# A minibinder for a RelE/ParE family toxin

The target was a type II toxin-antitoxin system RelE/ParE family toxin from Endozoicomonas.

Target sequence: MIEWSSAALEQLEAHCEFIDNHVEGIASEDVVVEIVDTIASLERFPKMGRRIKNNIYKLTAVSSRYIIHYTIGNTVRIEGIYHYRQNRDRP

Starting minibinder: QEEEEEEEAAAAVLRLLFRVLAKFPLSAEILSQMASFLRGIRNARRRFRRARGGERALRRISVAVPRFRAFLKRIIAEMEKKKQQ

Modelled complex:
């Protein structure tokens, strides 16, 4: 089972609004499709991402370049959705 | 006018998807089905914009969005039924 934090959903919604209003050549649905497909793989392969610390992992949706932060517990929980150019590895 | 209405319908079903994601833990199978529905809508809208429209592309959108909405409503009903057990 896969669940989403409220923060991750707010981030995804904000990314969709930005794409629909400012980015030519892609539609927000395409990004959502890729992220959802990528996240679905985590049910079978929860450790396919790179561990950041403890039970926190990150995984990149390669085509759209969104970075998915998630935790592994009884379920996989999606904690954040970031665009590649956002410097999430920095303080 | 019809294009704007279909765009708004597609946006509304995406908002419904976000509400479902927020409310329920979901299996990979359900998530994959969601992605498949979204891909169908996305492809129909791309073809409409690139080809300068056409009745076929509009018809695909007008069928695809209600089908996804019905799917999401079925998921909601099934998950709420499980809460009552």
């Amino acid at each position: 089972m896969i669940e989403w934090s409220s923060a991750a959903l707010e981030q995804l919604e904000a990314h969709c609004e930005f794409i629909d209003n400012h980015v030519e050549g892609i539609a927000s649905e395409d990004v959502v499709v890729e992220i959802v497909d990528t996240i679905a793989s985590l049910e079978r392969f929860p450790k396919m991402g790179r561990r950041i610390k403890n039970n926190i992992y990150k995984l990149t949706a390669v085509s759209s370049r969104y970075i998915i932060h998630y935790t592994i517990g009884n379920t996989v929980r999606i904690e954040g959705i970031y665009h590649y150019r956002q410097n999430r590895d920095r303080p | 006018q019809e294009e704007e209405e279909e765009e708004e319908a597609a946006a509304a079903v995406l908002r419904l998807l976000f509400r479902v994601l927020a409310k329920f833990p979901l299996s990979a199978e359900i998530l994959s089905q969601m992605a498949s529905f979204l891909r169908g809508i996305r492809n129909a809208r791309r073809r409409f914009r690139r080809a300068r429209g056409g009745e076929r592309a509009l018809r695909r959108i007008s069928v695809a969005v209600p089908r996804f909405r019905a799917f999401l409503k079925r998921i909601i009903a099934e998950m709420e039924k499980k809460k009552q057990q």

All structures here were predicted, and every binding outcome was computed from them, not measured.

## The loop between the first two helices

The L17V, L26H, A28V, L38D variant's predicted binding fell far short of the starting design's. No reliable complex emerged. Binder L17 had only grazed target V32, but loop residue L26 had formed a backbone hydrogen bond with target I2, and A28 had rested against target A40 and E43. Binder L38, in the second helix, had lain against target V32 and V33. An aspartate beside those valines would be costly to strip of water, though any of the mutations could have contributed.

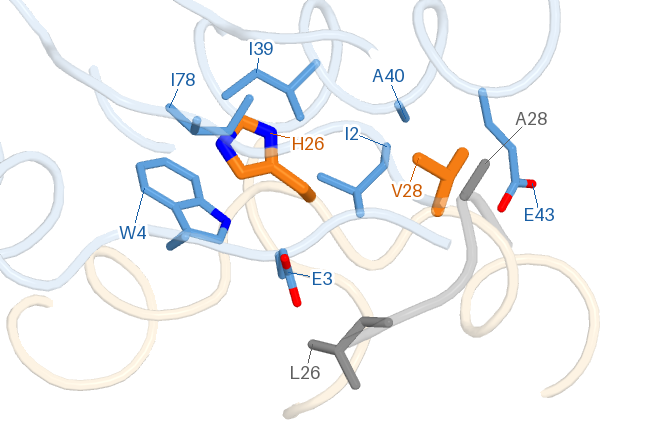
Binder L26H and A28V, laid onto the earlier pose near target I2, A40 and E43, with old side chains gray, new ones orange and target residues blue. Dashes in these pictures mark polar contacts in a single prediction; the description keeps to bonds found in a majority of the models.

Where S27Y was made, modelled affinity dropped sharply, and the binder could not be placed with confidence. This loop serine had only brushed target M1 and E43, so its contacts did not explain the loss. A bulky ring may have crowded the loop or disturbed its turn into the second helix.

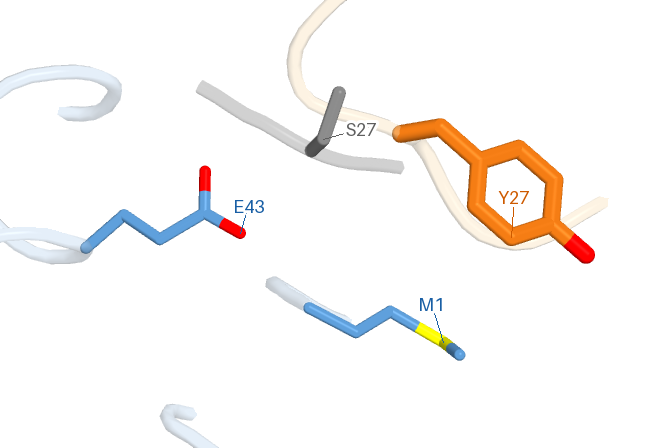
Binder S27Y with target M1 and E43.

Given L26D, the binder was expected to bind far worse, and again no dependable pose was found. Aspartate can make the same backbone hydrogen bond to target I2 that leucine made. The leucine side chain therefore probably had an indirect role, perhaps holding the loop in shape through nonpolar packing that a short, charged group could not supply. The starting design remained the current lead.

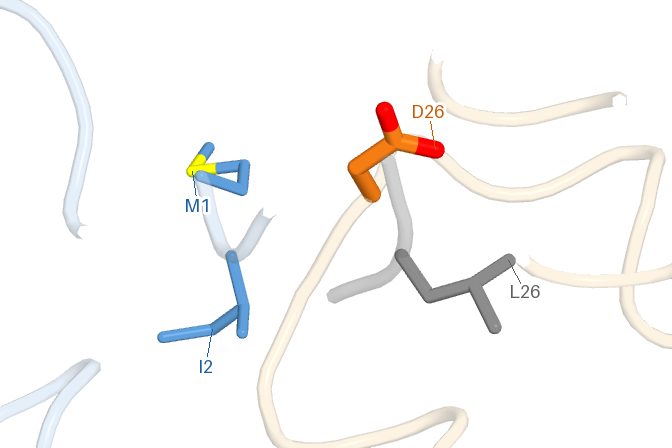
Binder L26D with target M1 and I2.

## The second helix and its surroundings

The R42Q variant's predicted binding paralleled that of the current lead. Binder R42 had formed a salt bridge with target D30, and glutamine stayed against that residue with a neutral hydrogen bond. The bridge from binder R46 to target D30 also disappeared, suggesting that ion pairs at this spot contributed little. The mutation was not kept.

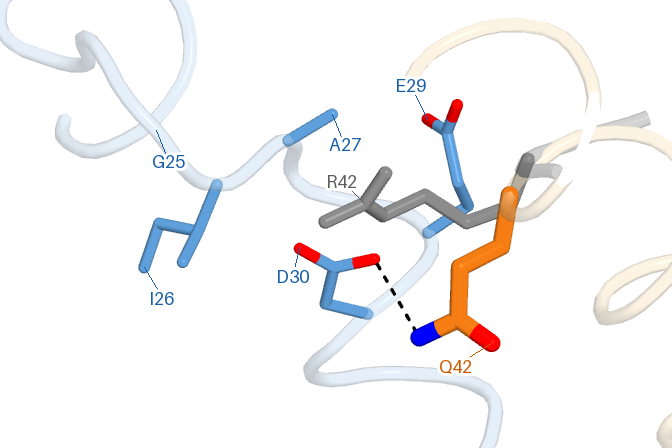
Binder R42Q with target E29 and D30.

With L38M, computed affinity was essentially preserved. Methionine covered target V32 and V33 as leucine had, although binder L14 lost its contact with target V32. The valines appeared to accept either flexible nonpolar side chain, and the current lead kept its leucine.

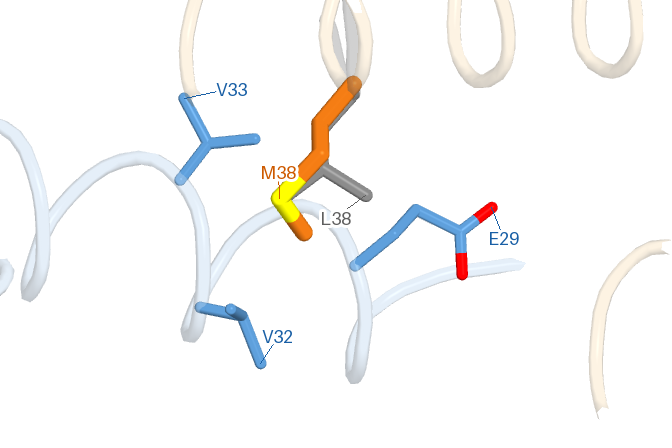
Binder L38M with target V32 and V33.

On receiving A11R and A28G, the binder was predicted to bind better. Position 11, in the first helix, had no persistent target contact before or after. At the start of the second helix, G28 gave up the alanine's side-chain contacts but retained the backbone hydrogen bond to target E43, while binder A35 came into contact with target D37. Removing a methyl group may have let the helix settle differently, but the two mutations were not tested apart. Both entered the current lead.

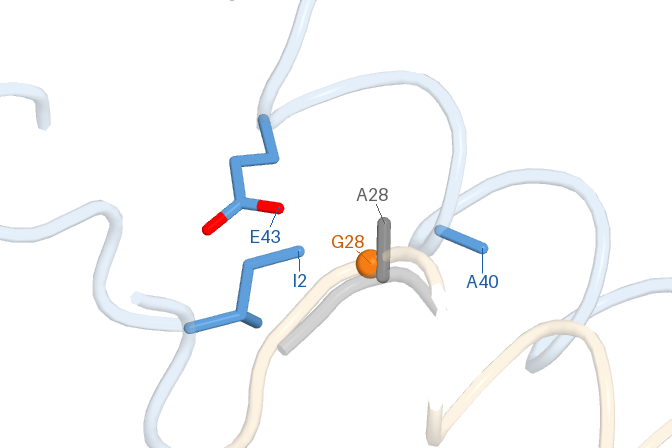
Binder A28G with target I2, A40 and E43.

## The face of the first helix

In the prediction, the L17Y, F18S, S27R, R46L variant underperformed the current lead by a wide margin. It yielded no trustworthy complex. Binder F18 had lain against target L12 and E13, a surface that serine is too small to cover, and leucine could not reproduce the salt bridge from binder R46 to target D30. Binder L17 and S27, both marginal contacts, were also enlarged. The loss could not be assigned to one mutation.

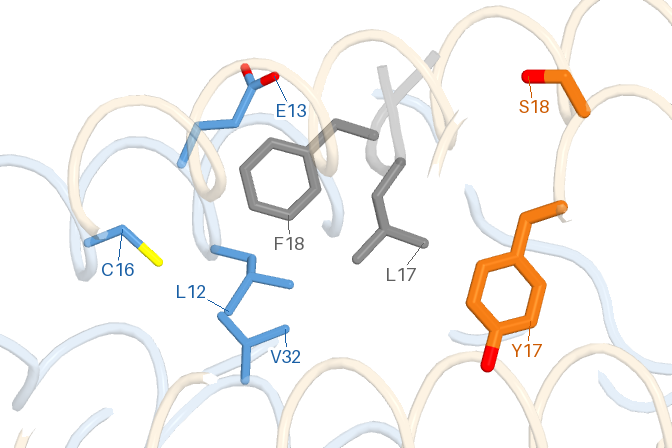
Binder F18S and L17Y, laid onto the earlier pose beside target L12, E13, C16 and V32.

Where L21E and A22Q were made, predicted affinity fell steeply, leaving the binding mode unresolved. Binder L21 had nestled against target W4 and L9, whereas A22 had just reached target L9. A carboxylate is poorly suited to such an aromatic and aliphatic patch, making L21E the more plausible cause, although it was not isolated.

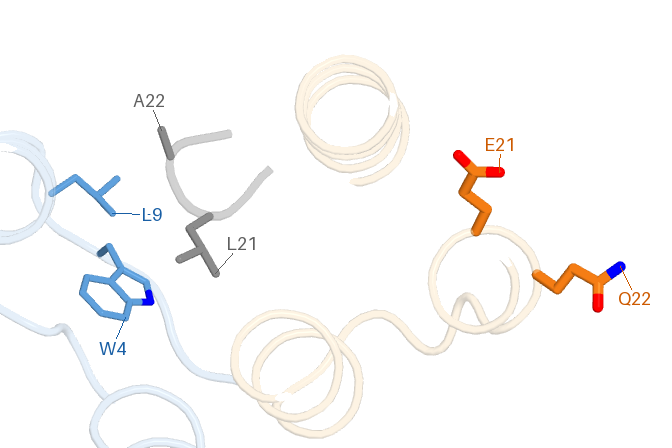
Binder L21E and A22Q, laid onto the earlier pose beside target W4 and L9.

Given F18H and R46K, the binder was expected to bind worse. Histidine still met target L12 and E13, and lysine maintained the salt bridge to target D30, but binder L14 lost touch with target V32. The smaller, more polar ring may have been a poorer partner for the hydrophobic surface. The current lead was unchanged.

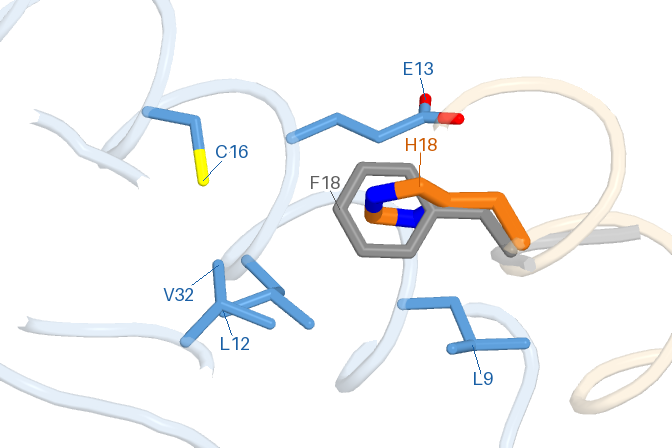
Binder F18H with target L12, E13, C16 and V32.

The A10I variant's modelled binding surpassed that of the current lead. The alanine had made no lasting target contact, and isoleucine only skimmed target E29. Farther along the helix, however, binder F18 extended its contacts to target C16 and V32. The benefit may thus have been indirect, with the larger side chain adjusting how the helix sat. A10I was carried forward.

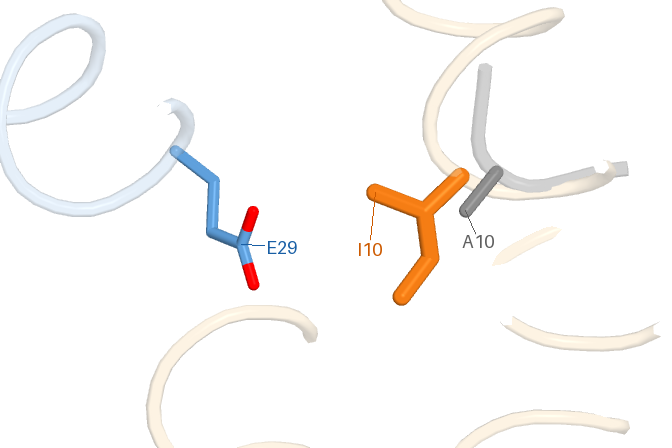
Binder A10I with target E29.

With E7K, computed affinity held about level. Neither side chain engaged the target consistently from this early part of the first helix. Reversing the charge apparently mattered little without a partner, and the current lead retained E7.

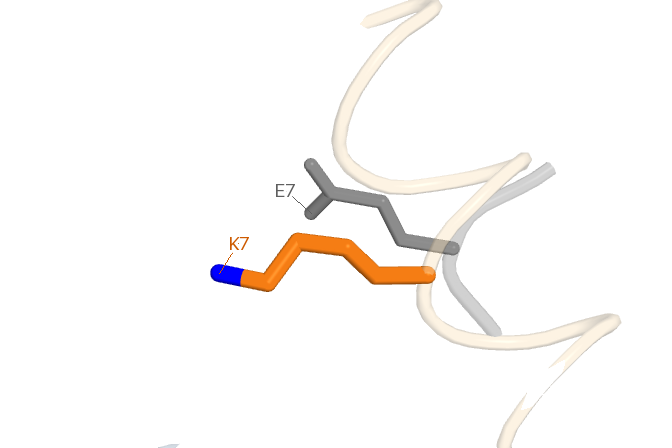
Binder E7K, with no target residue close enough to be drawn.

## From the loop along the second helix

On receiving P25K, G28D, S32G and R46E, the binder was predicted to bind worse, so none was kept. Binder K25 added target M1 and T75 to the proline's contact with target E3. Binder D28 gained hydrogen bonds and a salt bridge with target R44, but brought its negative charge close to target E43. Binder G32 remained at the fringe of target A40, and E46 lost the arginine's bridge to target D30. The added contacts may have been outweighed by charge repulsion, or by the flexibility that comes with removing a loop proline and placing glycine within a helix.

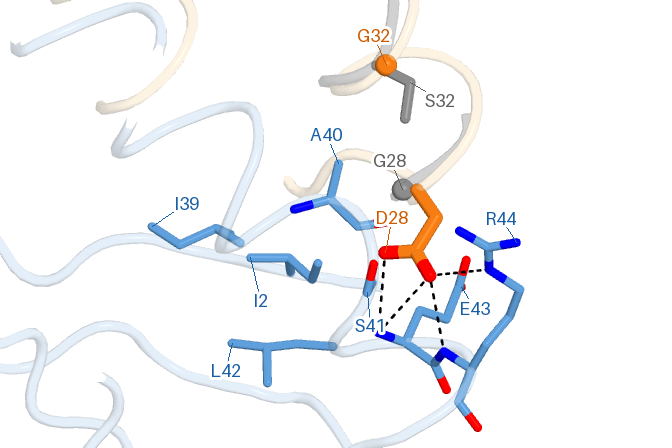
Binder G28D and S32G with target A40, S41, E43 and R44.

The L31R, R42E variant's predicted binding trailed far behind the current lead's, with no credible docked arrangement. Binder L31 had sat among target I2, V36 and A40, where arginine would have to bury a charge. Binder R42 had lain against target E29 and D30, which would tend to repel glutamate. The earlier tolerance of glutamine at 42 did not imply tolerance of an acid, so either mutation could have been damaging.

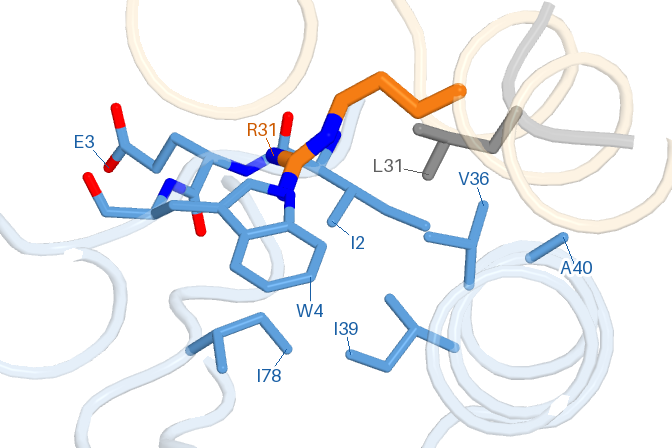
Binder L31R, laid onto the earlier pose among target I2, V36 and A40.

Where A35D was made, modelled affinity slipped. The alanine had fitted against target D37, and aspartate kept that contact but set two negative charges side by side. Binder L38 also lost contact with target V33. Repulsion was the likely cause, and A35 stayed in the current lead.

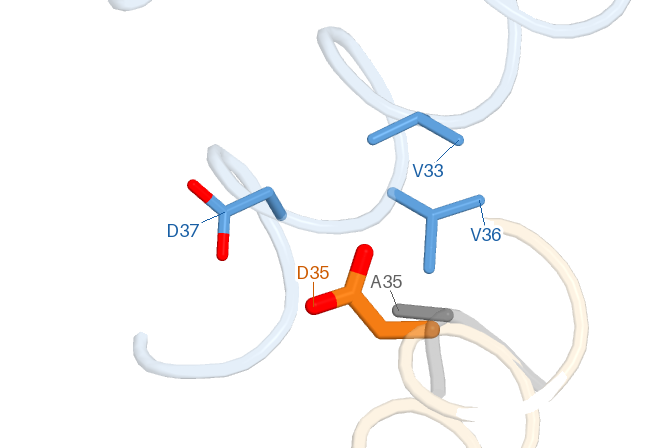
Binder A35D with target V33, V36 and D37.

## Contacts across both helices

Given F18I, A22V, F24Y and R39L, the binder was expected to bind far worse. Of the target residues that binder F18 had covered, isoleucine retained E13 but lost L12, C16 and V32. Binder L39 lost the arginine's salt bridge to target D37 and only grazed target V33. Binder V22 made firmer contact with target L9, while Y24, like the phenylalanine, hardly reached target I2. The losses at 18 and 39 offered the likeliest explanation, suggesting that hydrophobicity could not substitute for shape or charge.

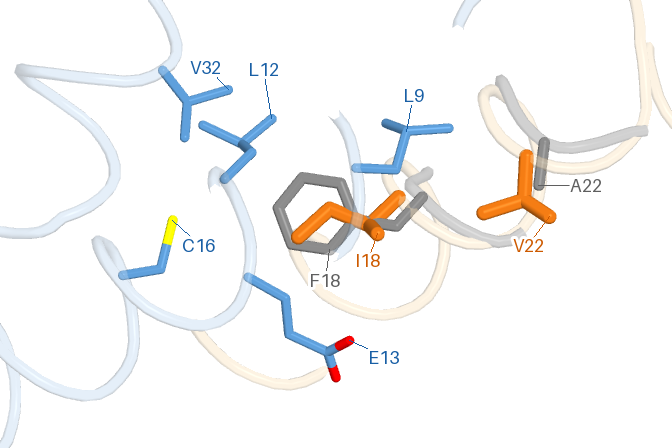
Binder F18I and A22V with target L9, L12, E13, C16 and V32.

The R11K, L26M, R45L, R46F variant's computed binding underperformed the current lead's. Binder K11 remained only marginally in touch with target D20, and M26 preserved the backbone bond to target I2, consistent with a nonpolar residue supporting the loop. Binder L45 still touched target E29 but lost the salt bridge to it and the contact with target A27, while F46 let go of target D30. Replacing both arginines with nonpolar residues probably suited this acidic stretch poorly. The current lead stood.

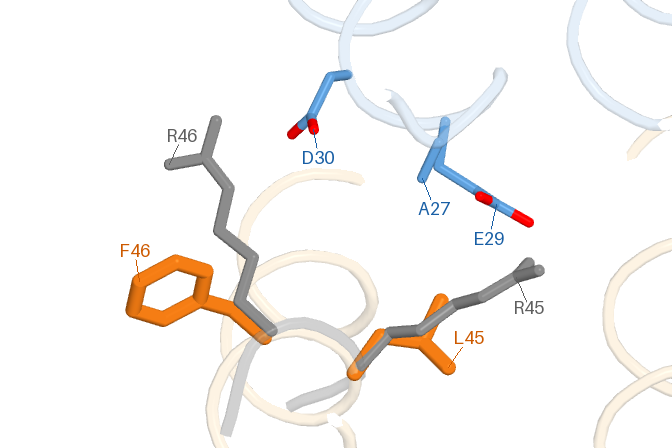
Binder R45L and R46F with target A27, E29 and D30.

## The first and third helices

Where E7K, L14H, R59D and M79E were made, predicted affinity climbed, and all four joined the current lead. Binder H14 exchanged the leucine's contact with target V32 for contact with target C16 and a hydrogen bond to target E29. Binder K7 now hydrogen-bonded to target N21, while positions 59 and 79, in the third helix, stayed clear of the target.

The neighbors shifted too. Binder R11 formed a salt bridge with target E17, I41 reached target E29, and L38 traded target V33 for V36, while F18 withdrew from target C16 and V32. Since E7K alone had made little difference, the gain presumably required at least one other mutation. L14H was a plausible contributor, being able to both pack and donate a hydrogen bond, but it was never tested alone.

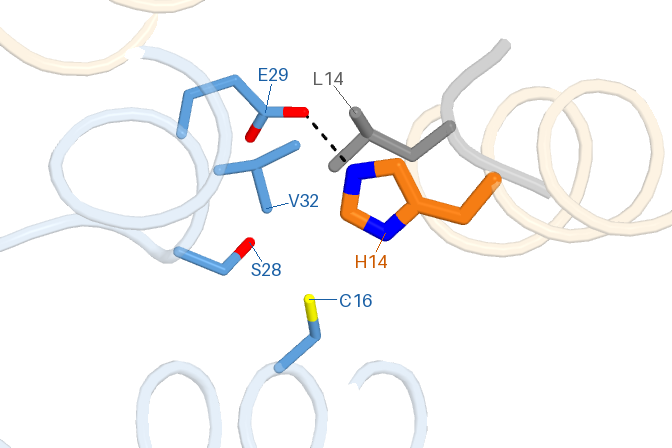
Binder L14H with target C16, E29 and V32.

With E55R, the binder was expected to bind about as before. This third-helix position had no sustained target contact with either charge. Binder R42 gained a contact with target V33 without evident benefit, and the mutation was not kept.

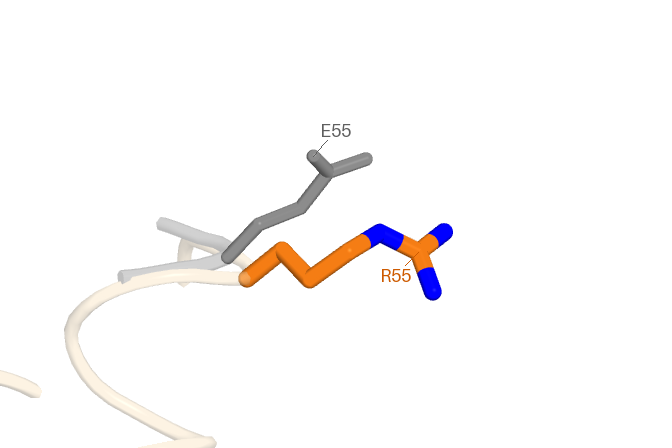
Binder E55R, with no target residue close enough to be drawn.

## The interface as a whole

The best design carried E7K, A10I, A11R, L14H, A28G, R59D and M79E. Its interface was modelled with confidence, and its predicted binding was far better than the starting design's.

Final minibinder: QEEEEEKEAIRAVHRLLFRVLAKFPLSGEILSQMASFLRGIRNARRRFRRARGGERALDRISVAVPRFRAFLKRIIAEEEKKKQQ

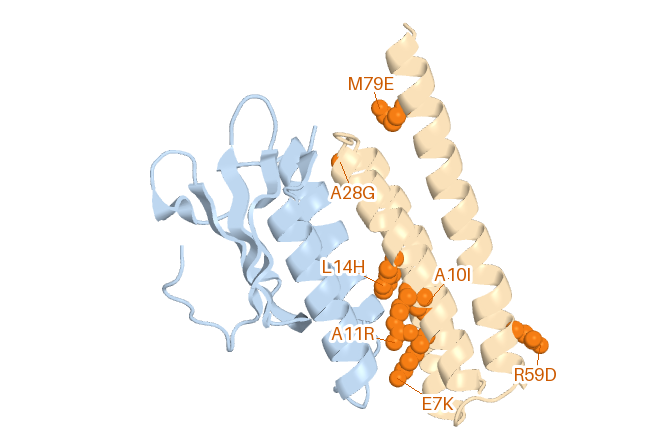
The whole final complex, with the target pale blue, the binder pale orange and side chains that differ from the start as orange spheres.

The predictions favored a nonpolar center: binder F18 against target L12 and E13, L21 against target W4 and L9, L31 against target I2 and A40, and L38 against target V32 and V36. Methionine served equally at 38, while no variant replacing the phenylalanine at 18 matched its lead. Binder L26 and G28 supplied backbone hydrogen bonds to target I2 and E43, with a nonpolar side chain apparently preferred at 26 and small residues at 27 and 28.

Around that center, the models favored positive charges and hydrogen-bond donors. Binder R39 paired with target D37, R45 with target D20 and E29, R46 with target D30, and R49 with target D20, although position 42 tolerated glutamine. In the first helix, isoleucine at 10 helped on its own, whereas K7, R11 and H14 were favored only within combinations.

The predictions argued most directly against aspartate at binder 26 or 35 and tyrosine at 27. With less certainty, because the mutations came in groups, they also disfavored charges at 21, 31 and 38, and acidic or nonpolar replacements for the arginines facing the target's carboxylates.